Target: the bacillithiol system redox-active protein YtxJ, from unclassified Bacteroidota.

Target sequence: MADPSDIQNLASDSDLDAALDASREQDVVLYKHSSTCPISARAQDEMKALAGNGGPPIYEVVVQHARDVSDEIEDEFGIRHETPQAILVRDGEATFDTSHDDVTEENVRSHLSDG

Starting binder: SNYRVLAEVEESEEDKGYRVVVLRLLKGDEIVLRVEISPPDGYDNFKDKEDEFLELGKEHIRYQLEQNGLYSEEFLNEFVEKFKKVAKENYPFR

Predicted complex (target, then binder):
Amino acid sequence: MADPSDIQNLASDSDLDAALDASREQDVVLYKHSSTCPISARAQDEMKALAGNGGPPIYEVVVQHARDVSDEIEDEFGIRHETPQAILVRDGEATFDTSHDDVTEENVRSHLSDG
Amino acid sequence: SNYRVLAEVEESEEDKGYRVVVLRLLKGDEIVLRVEISPPDGYDNFKDKEDEFLELGKEHIRYQLEQNGLYSEEFLNEFVEKFKKVAKENYPFR
């Protein structure tokens, strides 16, 4: 089983660039987390479960620690910033996004590419 | 007898420029538990989500008390009462 270390942290623009590059090879998840939001803790558990159950690479930004990266994700995809929020990316394009109570292993997994 | 529960809306230490509910349990002058709680970013109509936020806050308070070995029904009830009062009075915080 994967552990929490399977979720990579986004702390800089270069980290985001690397995640977007990785999306050219497979689906990746950009996950926005808030350390002060009670709902985010549950969403984080859902993302850990996804990573641990053979899901795609997950890249987490903790907005309190890297607000500039969080803003860049919003600017890149034109998806309104929310927390918690999961954005599924393939070939540098957002293919699905979900927020708040809808950030679940099931919802994200159901939108992964078939191949 | 030596414990006090405080709840206030303040600028977050973790998220500068953003207002949050800060809950403190004091023993004398010492802060023995400090928790920040805020509504999720992107709640477009925060009023429609108030009850959900209050319930999630209660669950988080219980968790924090338990994790720090400070759980009692008295502490839980006092924190929840003060959290709800402050959250409602300062709604929507922004």
């Amino acid at each position: 089983m994967a552990d929490p270390s399977d979720i990579q942290n986004l702390a800089s623009d270069s980290d985001l660039d690397a995640a977007l590059d990785a999306s050219r090879e497979q689906d990746v998840v950009l996950y926005k987390h808030s350390s002060t939001c009670p709902i985010s803790a549950r969403a984080q558990d859902e993302m850990k479960a996804l990573a641990g159950n053979g899901g795609p690479p997950i890249y987490e930004v903790v907005v309190q620690h890297a607000r500039d990266v969080s803003d860049e994700i919003e600017d890149e995809f034109g998806i309104r910033h929310e927390t918690p929020q999961a954005i599924l990316v393939r070939d540098g394009e957002a293919t699905f996004d979900t927020s708040h109570d809808d950030v679940t292993e099931e919802n994200v997994r159901s939108h992964l590419s078939d191949g | 007898s030596n414990y006090r529960v405080l709840a206030e809306v303040e600028e977050s230490e973790e998220d500068k420029g953003y207002r949050v509910v800060v809950l403190r349990l004091l023993k004398g002058d010492e802060i023995v538990l400090r928790v920040e709680i805020s509504p999720p970013d992107g709640y477009d109509n925060f009023k429609d989500k108030e009850d959900e936020f209050l319930e999630l806050g209660k669950e988080h308070i219980r968790y924090q008390l338990e994790q720090n070995g400070l759980y009692s029904e008295e502490f839980l009830n006092e924190f929840v009462e003060k959290f709800k009062k402050v959250a409602k009075e300062n709604y929507p915080f922004r």

All structures here were computed, so every effect on binding is a prediction rather than a measurement.

Step 1 made D41->N + G42->D in the starting binder, the first template (the best design so far). Loop residue D41 formed a salt bridge with target R67 and hydrogen bonds with H81, T83 and H100, while binder G42 grazed that patch. Predicted affinity decreased sharply. No reliable pose emerged; lost charge pairing or crowding at the glycine may have contributed.

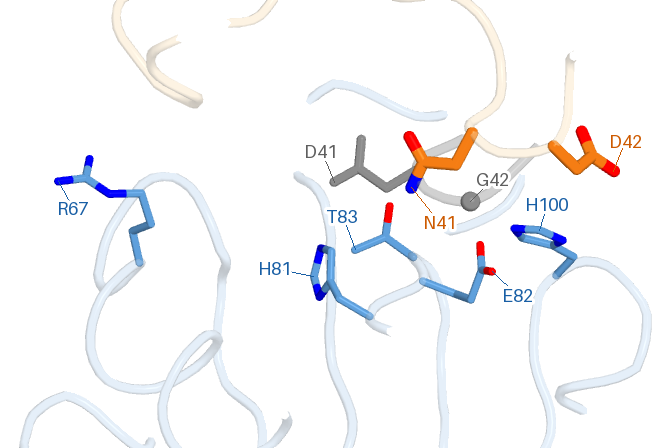
D41->N + G42->D near target R67, H81, E82, T83 and H100, with old side chains gray, new ones orange and target residues blue. In every panel, a dashed line is a polar contact in that particular model; only those that persist from model to model count as bonds in the text.

Step 2 tried D15->A + E36->L. Loop residue D15 engaged target Q64 and R67, and strand residue E36 brushed target T36. The pair was predicted to weaken binding. The binder's placement became uncertain, perhaps because alanine could supply neither the hydrogen bond nor the salt bridge of D15.

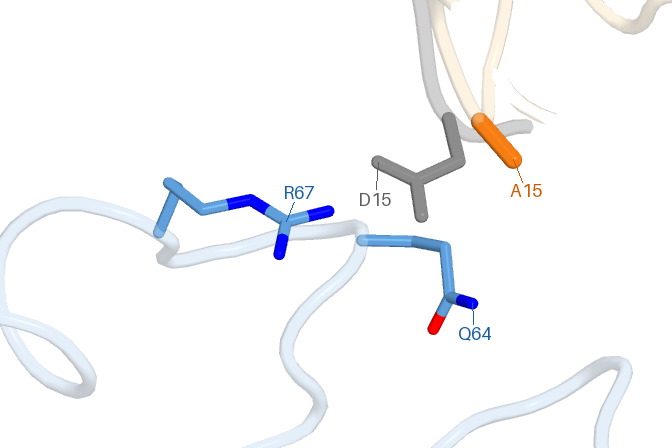
D15->A beside target Q64 and R67.

Step 3 combined D41->E + H60->F. D41 paired with target R67, and H60, in the first helix, rested on target P38. The mutations were predicted to strengthen binding, and the variant became the template. E41 kept the salt bridge and hydrogen bonds, while F60 reached target T36, P38 and A41, plausibly covering this largely nonpolar patch better. Binder K49 also gained a salt bridge to target D101.

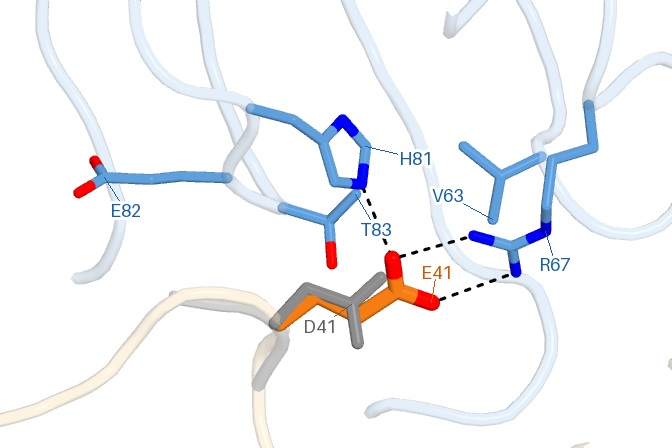
D41->E among target V63, R67, H81, E82 and T83.

Step 4 introduced I37->M + L56->A. Strand residue I37 lay against target P38, and helix residue L56 against target P38, I39 and R42. Predicted affinity increased, and both mutations were carried forward. M37 made only glancing contact, but A56 retained the leucine's partners. Binder E59 gained a salt bridge to target R42 as K49 lost its own; the smaller alanine may have let the helix settle differently.

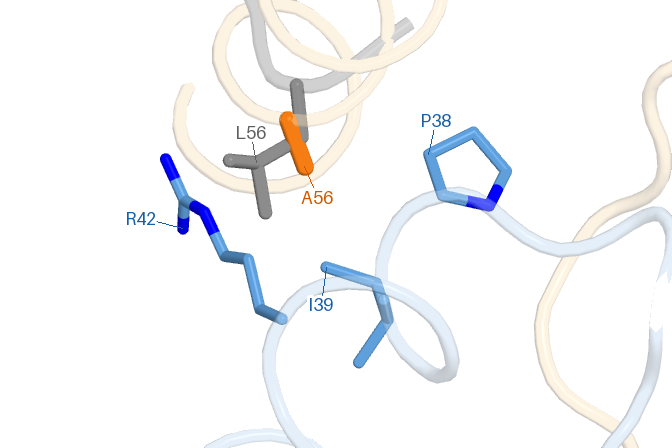
L56->A beside target P38, I39 and R42.

Step 5 was E41->L + A56->S. E41 held target R67, H81, T83 and H100, and A56 touched target P38, I39 and R42. The variant was far inferior by the score. The pose shifted, leaving L41 against only target H100 and S56 scarcely in contact. Leucine could not replace the acid's polar bonds, a likely part of the loss.

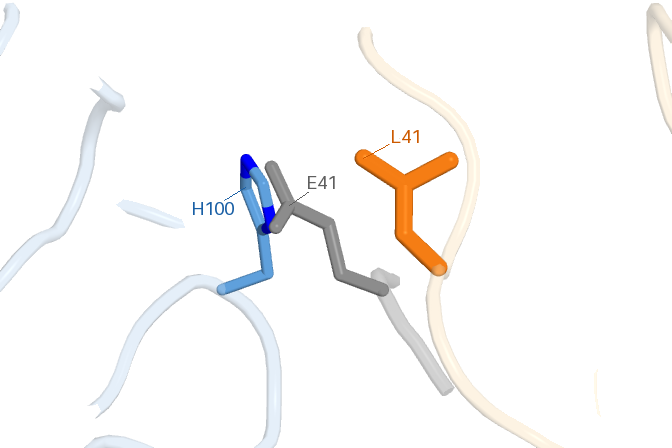
E41->L near target H100, with the old binder laid onto the new pose.

Step 6 tested P40->T + A56->F. Loop residue P40 sat against target C37 and I39, and A56 faced target P38, I39 and R42. This was predicted to diminish binding greatly. No dependable complex formed in the model. Threonine may have loosened the loop, or phenylalanine may have overfilled the space beside the helix.

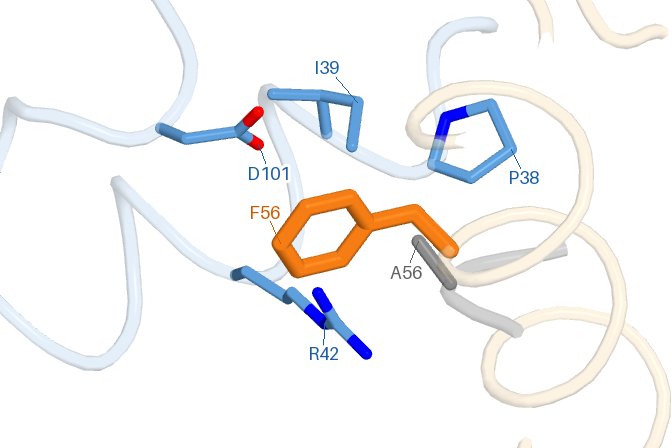
A56->F laid onto the earlier pose, near target P38, I39, R42 and D101.

Step 7 made S38->F + E59->Q. Loop residue S38 hydrogen-bonded to target T36 through both backbone and side chain, and E59 paired with target R42. The change was expected to hurt badly. The pose was unresolved, possibly because a bulky ring replaced a small hydroxyl group while the helix lost a charge.

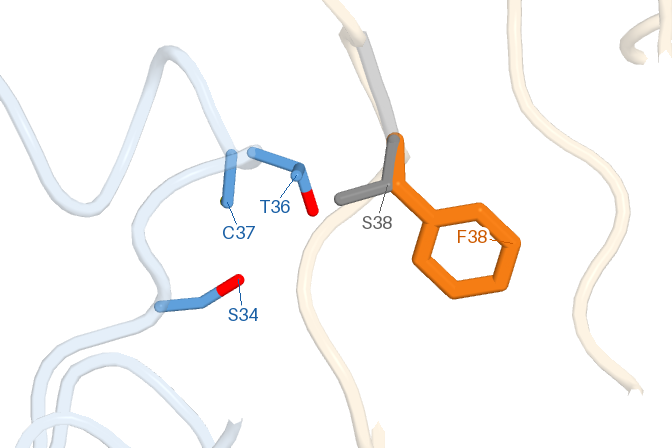
S38->F beside target S34, T36 and C37.

Step 8 paired P40->W + F60->M. P40 contacted target C37, I39 and H100, and F60 covered target T36, P38 and A41. Predicted affinity decreased steeply. W40 lost target C37, M60 reached only target P38, and binder Y43 left target H100. Poorer packing at either site could have been responsible.

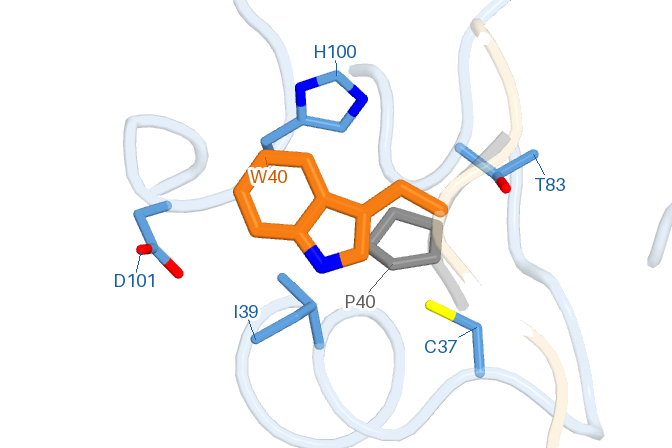
P40->W among target C37, I39, T83, H100 and D101.

Step 9 tried Y43->Q + A56->Q. Loop residue Y43 leaned on target H100 and hydrogen-bonded to D101, while A56 met target P38, I39 and R42. The result was inferior by the score. Q43 lost the hydrogen bond, Q56 kept only target I39, and the salt bridge from binder E59 disappeared, suggesting that polar glutamine fitted the helix face poorly.

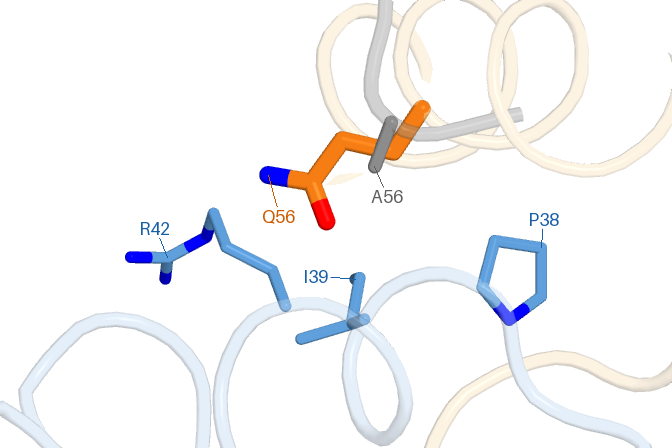
A56->Q beside target P38, I39 and R42.

Step 10 applied E41->D + F53->Y. E41 paired with target R67, and helix residue F53 touched target P38. Predicted affinity was essentially unchanged, so the template stayed. Y53 preserved the ring's contact. The shorter D41 lost the salt bridge but kept its hydrogen bonds and lay against target H81, E82 and T83, which may have compensated.

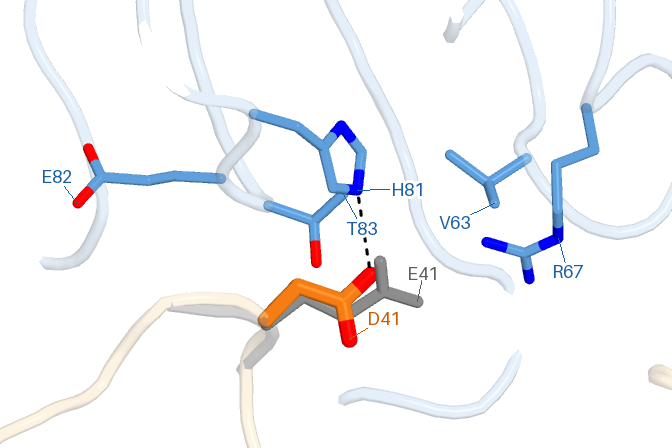
E41->D among target V63, R67, H81, E82 and T83.

Step 11 introduced Y18->K + Y91->S, both in loops. Y18 rested on and hydrogen-bonded to target R67, whereas Y91 had no lasting target contact. The pair was predicted to boost binding and entered the template. K18 placed a positive charge near the likewise positive R67, and S91 still had no steady partner, so the contacts did not explain the gain.

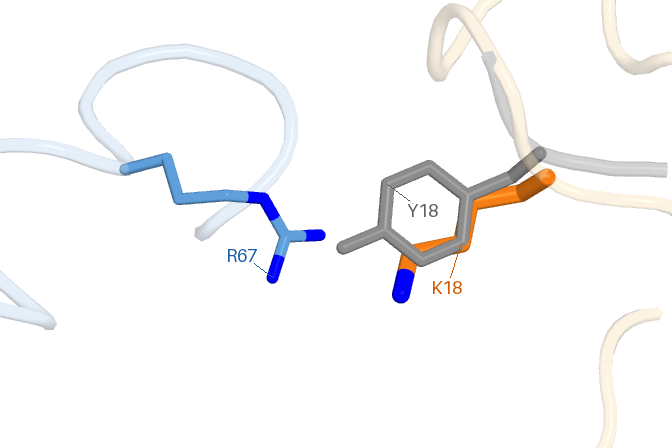
Y18->K beside target R67.

Step 12 restored starting residues with E41->D + F60->H. E41 had bridged to target R67, and F60 had spanned target T36, P38 and A41. The reversion was predicted to weaken binding. D41 lost the bridge, and H60 only skimmed the surface. Since aspartate had been tolerated in step 10, losing phenylalanine seemed the likelier cause.

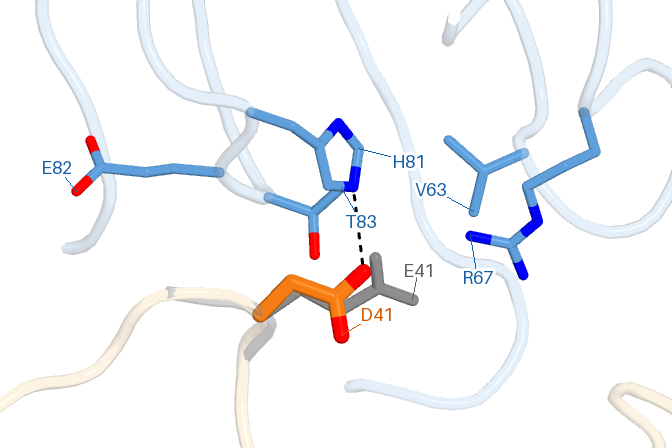
E41->D with target V63, R67, H81, E82 and T83.

Step 13 combined E36->H + E41->D. E36 lay on target T36, and E41 paired with target R67. A large decrease in predicted affinity followed. H36 still touched T36, but D41 lacked the salt bridge and binder D15 let go of target Q64. Comparison with step 10 cast suspicion on the histidine, though it was never tested alone.

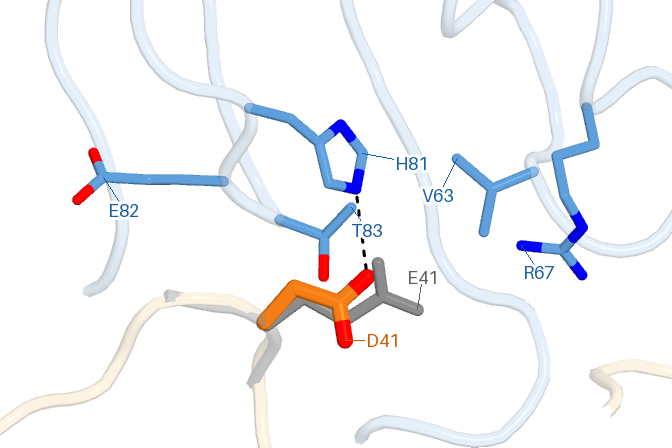
E41->D near target V63, R67, H81, E82 and T83.

Step 14 was E36->Q + E52->R. E36 touched target T36, while helix residue E52 paired with target R42 and sat near the like-charged D101. The variant was markedly inferior by the score. Q36 kept its contact, and R52 formed a salt bridge with D101 instead. Binder A56 lost target I39 and R42, and binder D15 its hydrogen bond to target Q64. Repulsion from R42 may have displaced the helix.

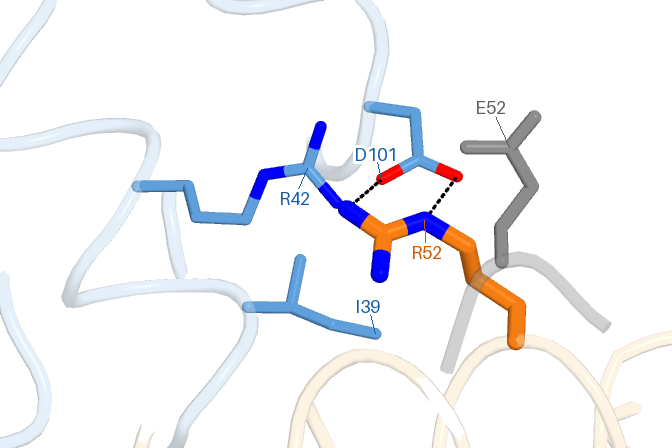
E52->R beside target I39, R42 and D101.

Step 15 tested E14->H + G42->Q. Loop residue E14 contacted target T36, and G42 lightly met target R80, H81, E82 and H100. The change was expected neither to help nor to hurt, and was not kept. Q42 hydrogen-bonded to target R80 and touched E82, while H14 merely brushed target Q64; gain and loss may have cancelled.

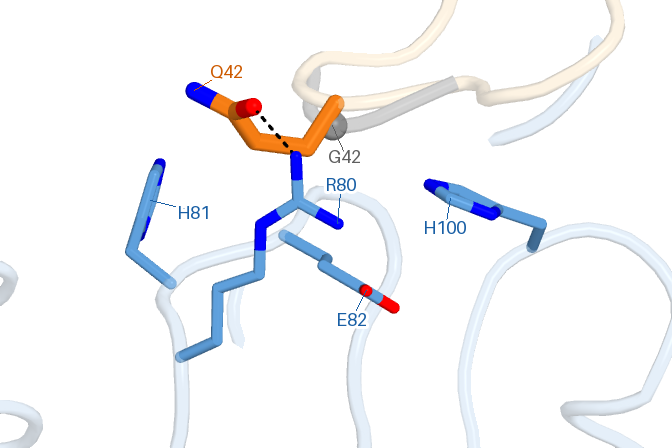
G42->Q among target R80, H81, E82 and H100.

Step 16 made P40->W + E41->N. P40 rested on target C37 and I39, and E41 engaged target R67, H81, T83 and H100. The mutations were predicted to weaken binding severely. No trustworthy pose remained. As in steps 8 and 1, added bulk at binder position 40 or lost charge at 41 plausibly disturbed the loop.

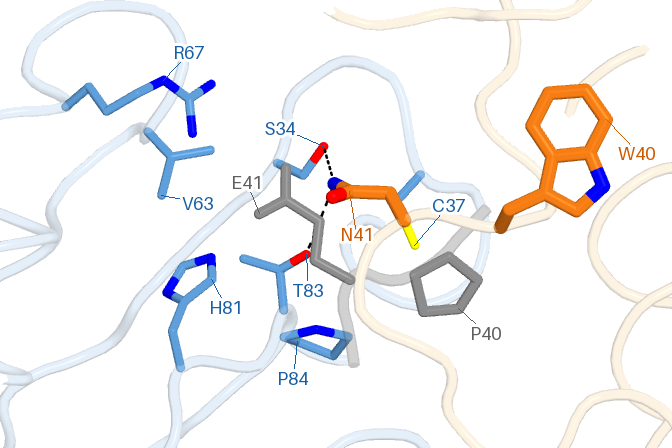
P40->W + E41->N near target C37, V63, R67, H81 and T83.

Step 17 tried M37->R + G42->S. M37 grazed target T36 and P38, and G42 grazed the target loop around H81. Predicted affinity decreased greatly. The binder could not be placed reliably, which such faint contacts did not explain. Position 42 had accepted glutamine, making the new charge on the strand a tentative suspect.

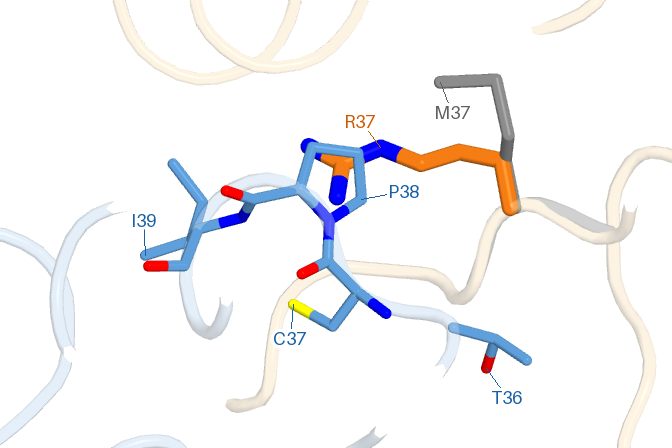
M37->R laid onto the earlier pose, near target T36, C37, P38 and I39.

Step 18 combined S38->F + G42->D. S38 hydrogen-bonded to target T36 and the C37 backbone, and G42 lay near target E82. This was expected to hurt substantially. The model gave no convincing pose. Phenylalanine probably did not fit the serine's site, and aspartate may have been repelled by E82, but neither effect was isolated.

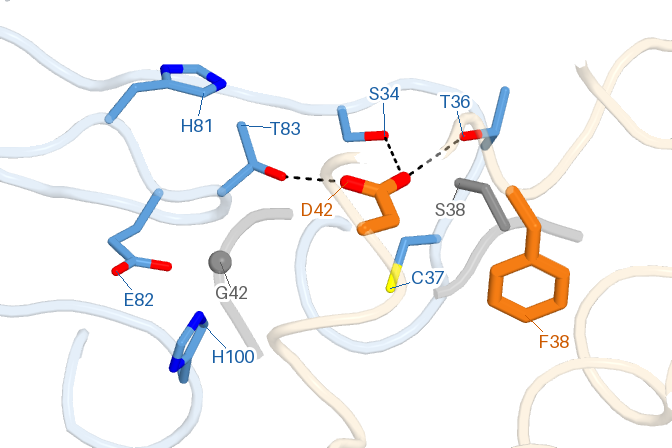
S38->F + G42->D near target S34, T36, C37, H81, E82, T83 and H100.

The best design was the template from step 11, carrying Y18->K + I37->M + D41->E + L56->A + H60->F + Y91->S. It was far superior to the start by the score, and its interface was modelled with confidence.

Final binder: SNYRVLAEVEESEEDKGKRVVVLRLLKGDEIVLRVEMSPPEGYDNFKDKEDEFLEAGKEFIRYQLEQNGLYSEEFLNEFVEKFKKVAKENSPFR

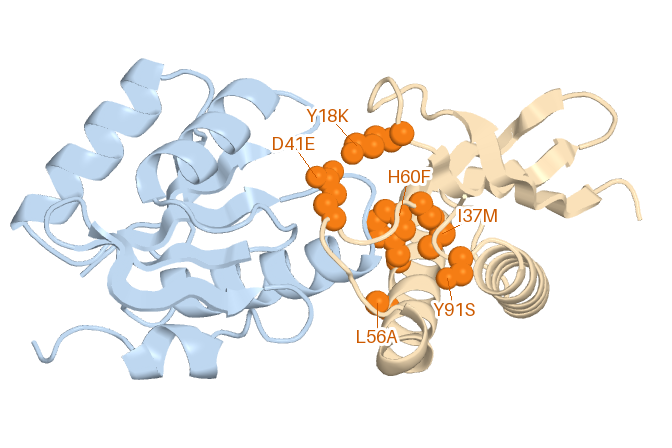
The final complex, with the target pale blue, the binder pale orange and side chains that differ from the start as orange spheres.

Overall, the predictions favored a binder loop with a small hydrogen-bonding serine at 38 against target T36, proline at 40 against target C37 and I39, and an acid at 41. Glutamate there reached target R67 while bonding to H81, T83 and H100. On the helix, they favored nonpolar side chains around target P38: aromatic at 53, small at 56 and phenylalanine at 60. Binder acids met the target's arginines, with D15 at R67, D44 at R80, and E52 and E59 at R42.

The predictions disfavored designs with bulky rings at binder positions 38, 40 or 56, a neutral residue at 41, a polar one at 56, arginine at 37 or 52, aspartate at 42, or a replacement for E36. Because mutations always came in pairs, each single-position preference remained an inference.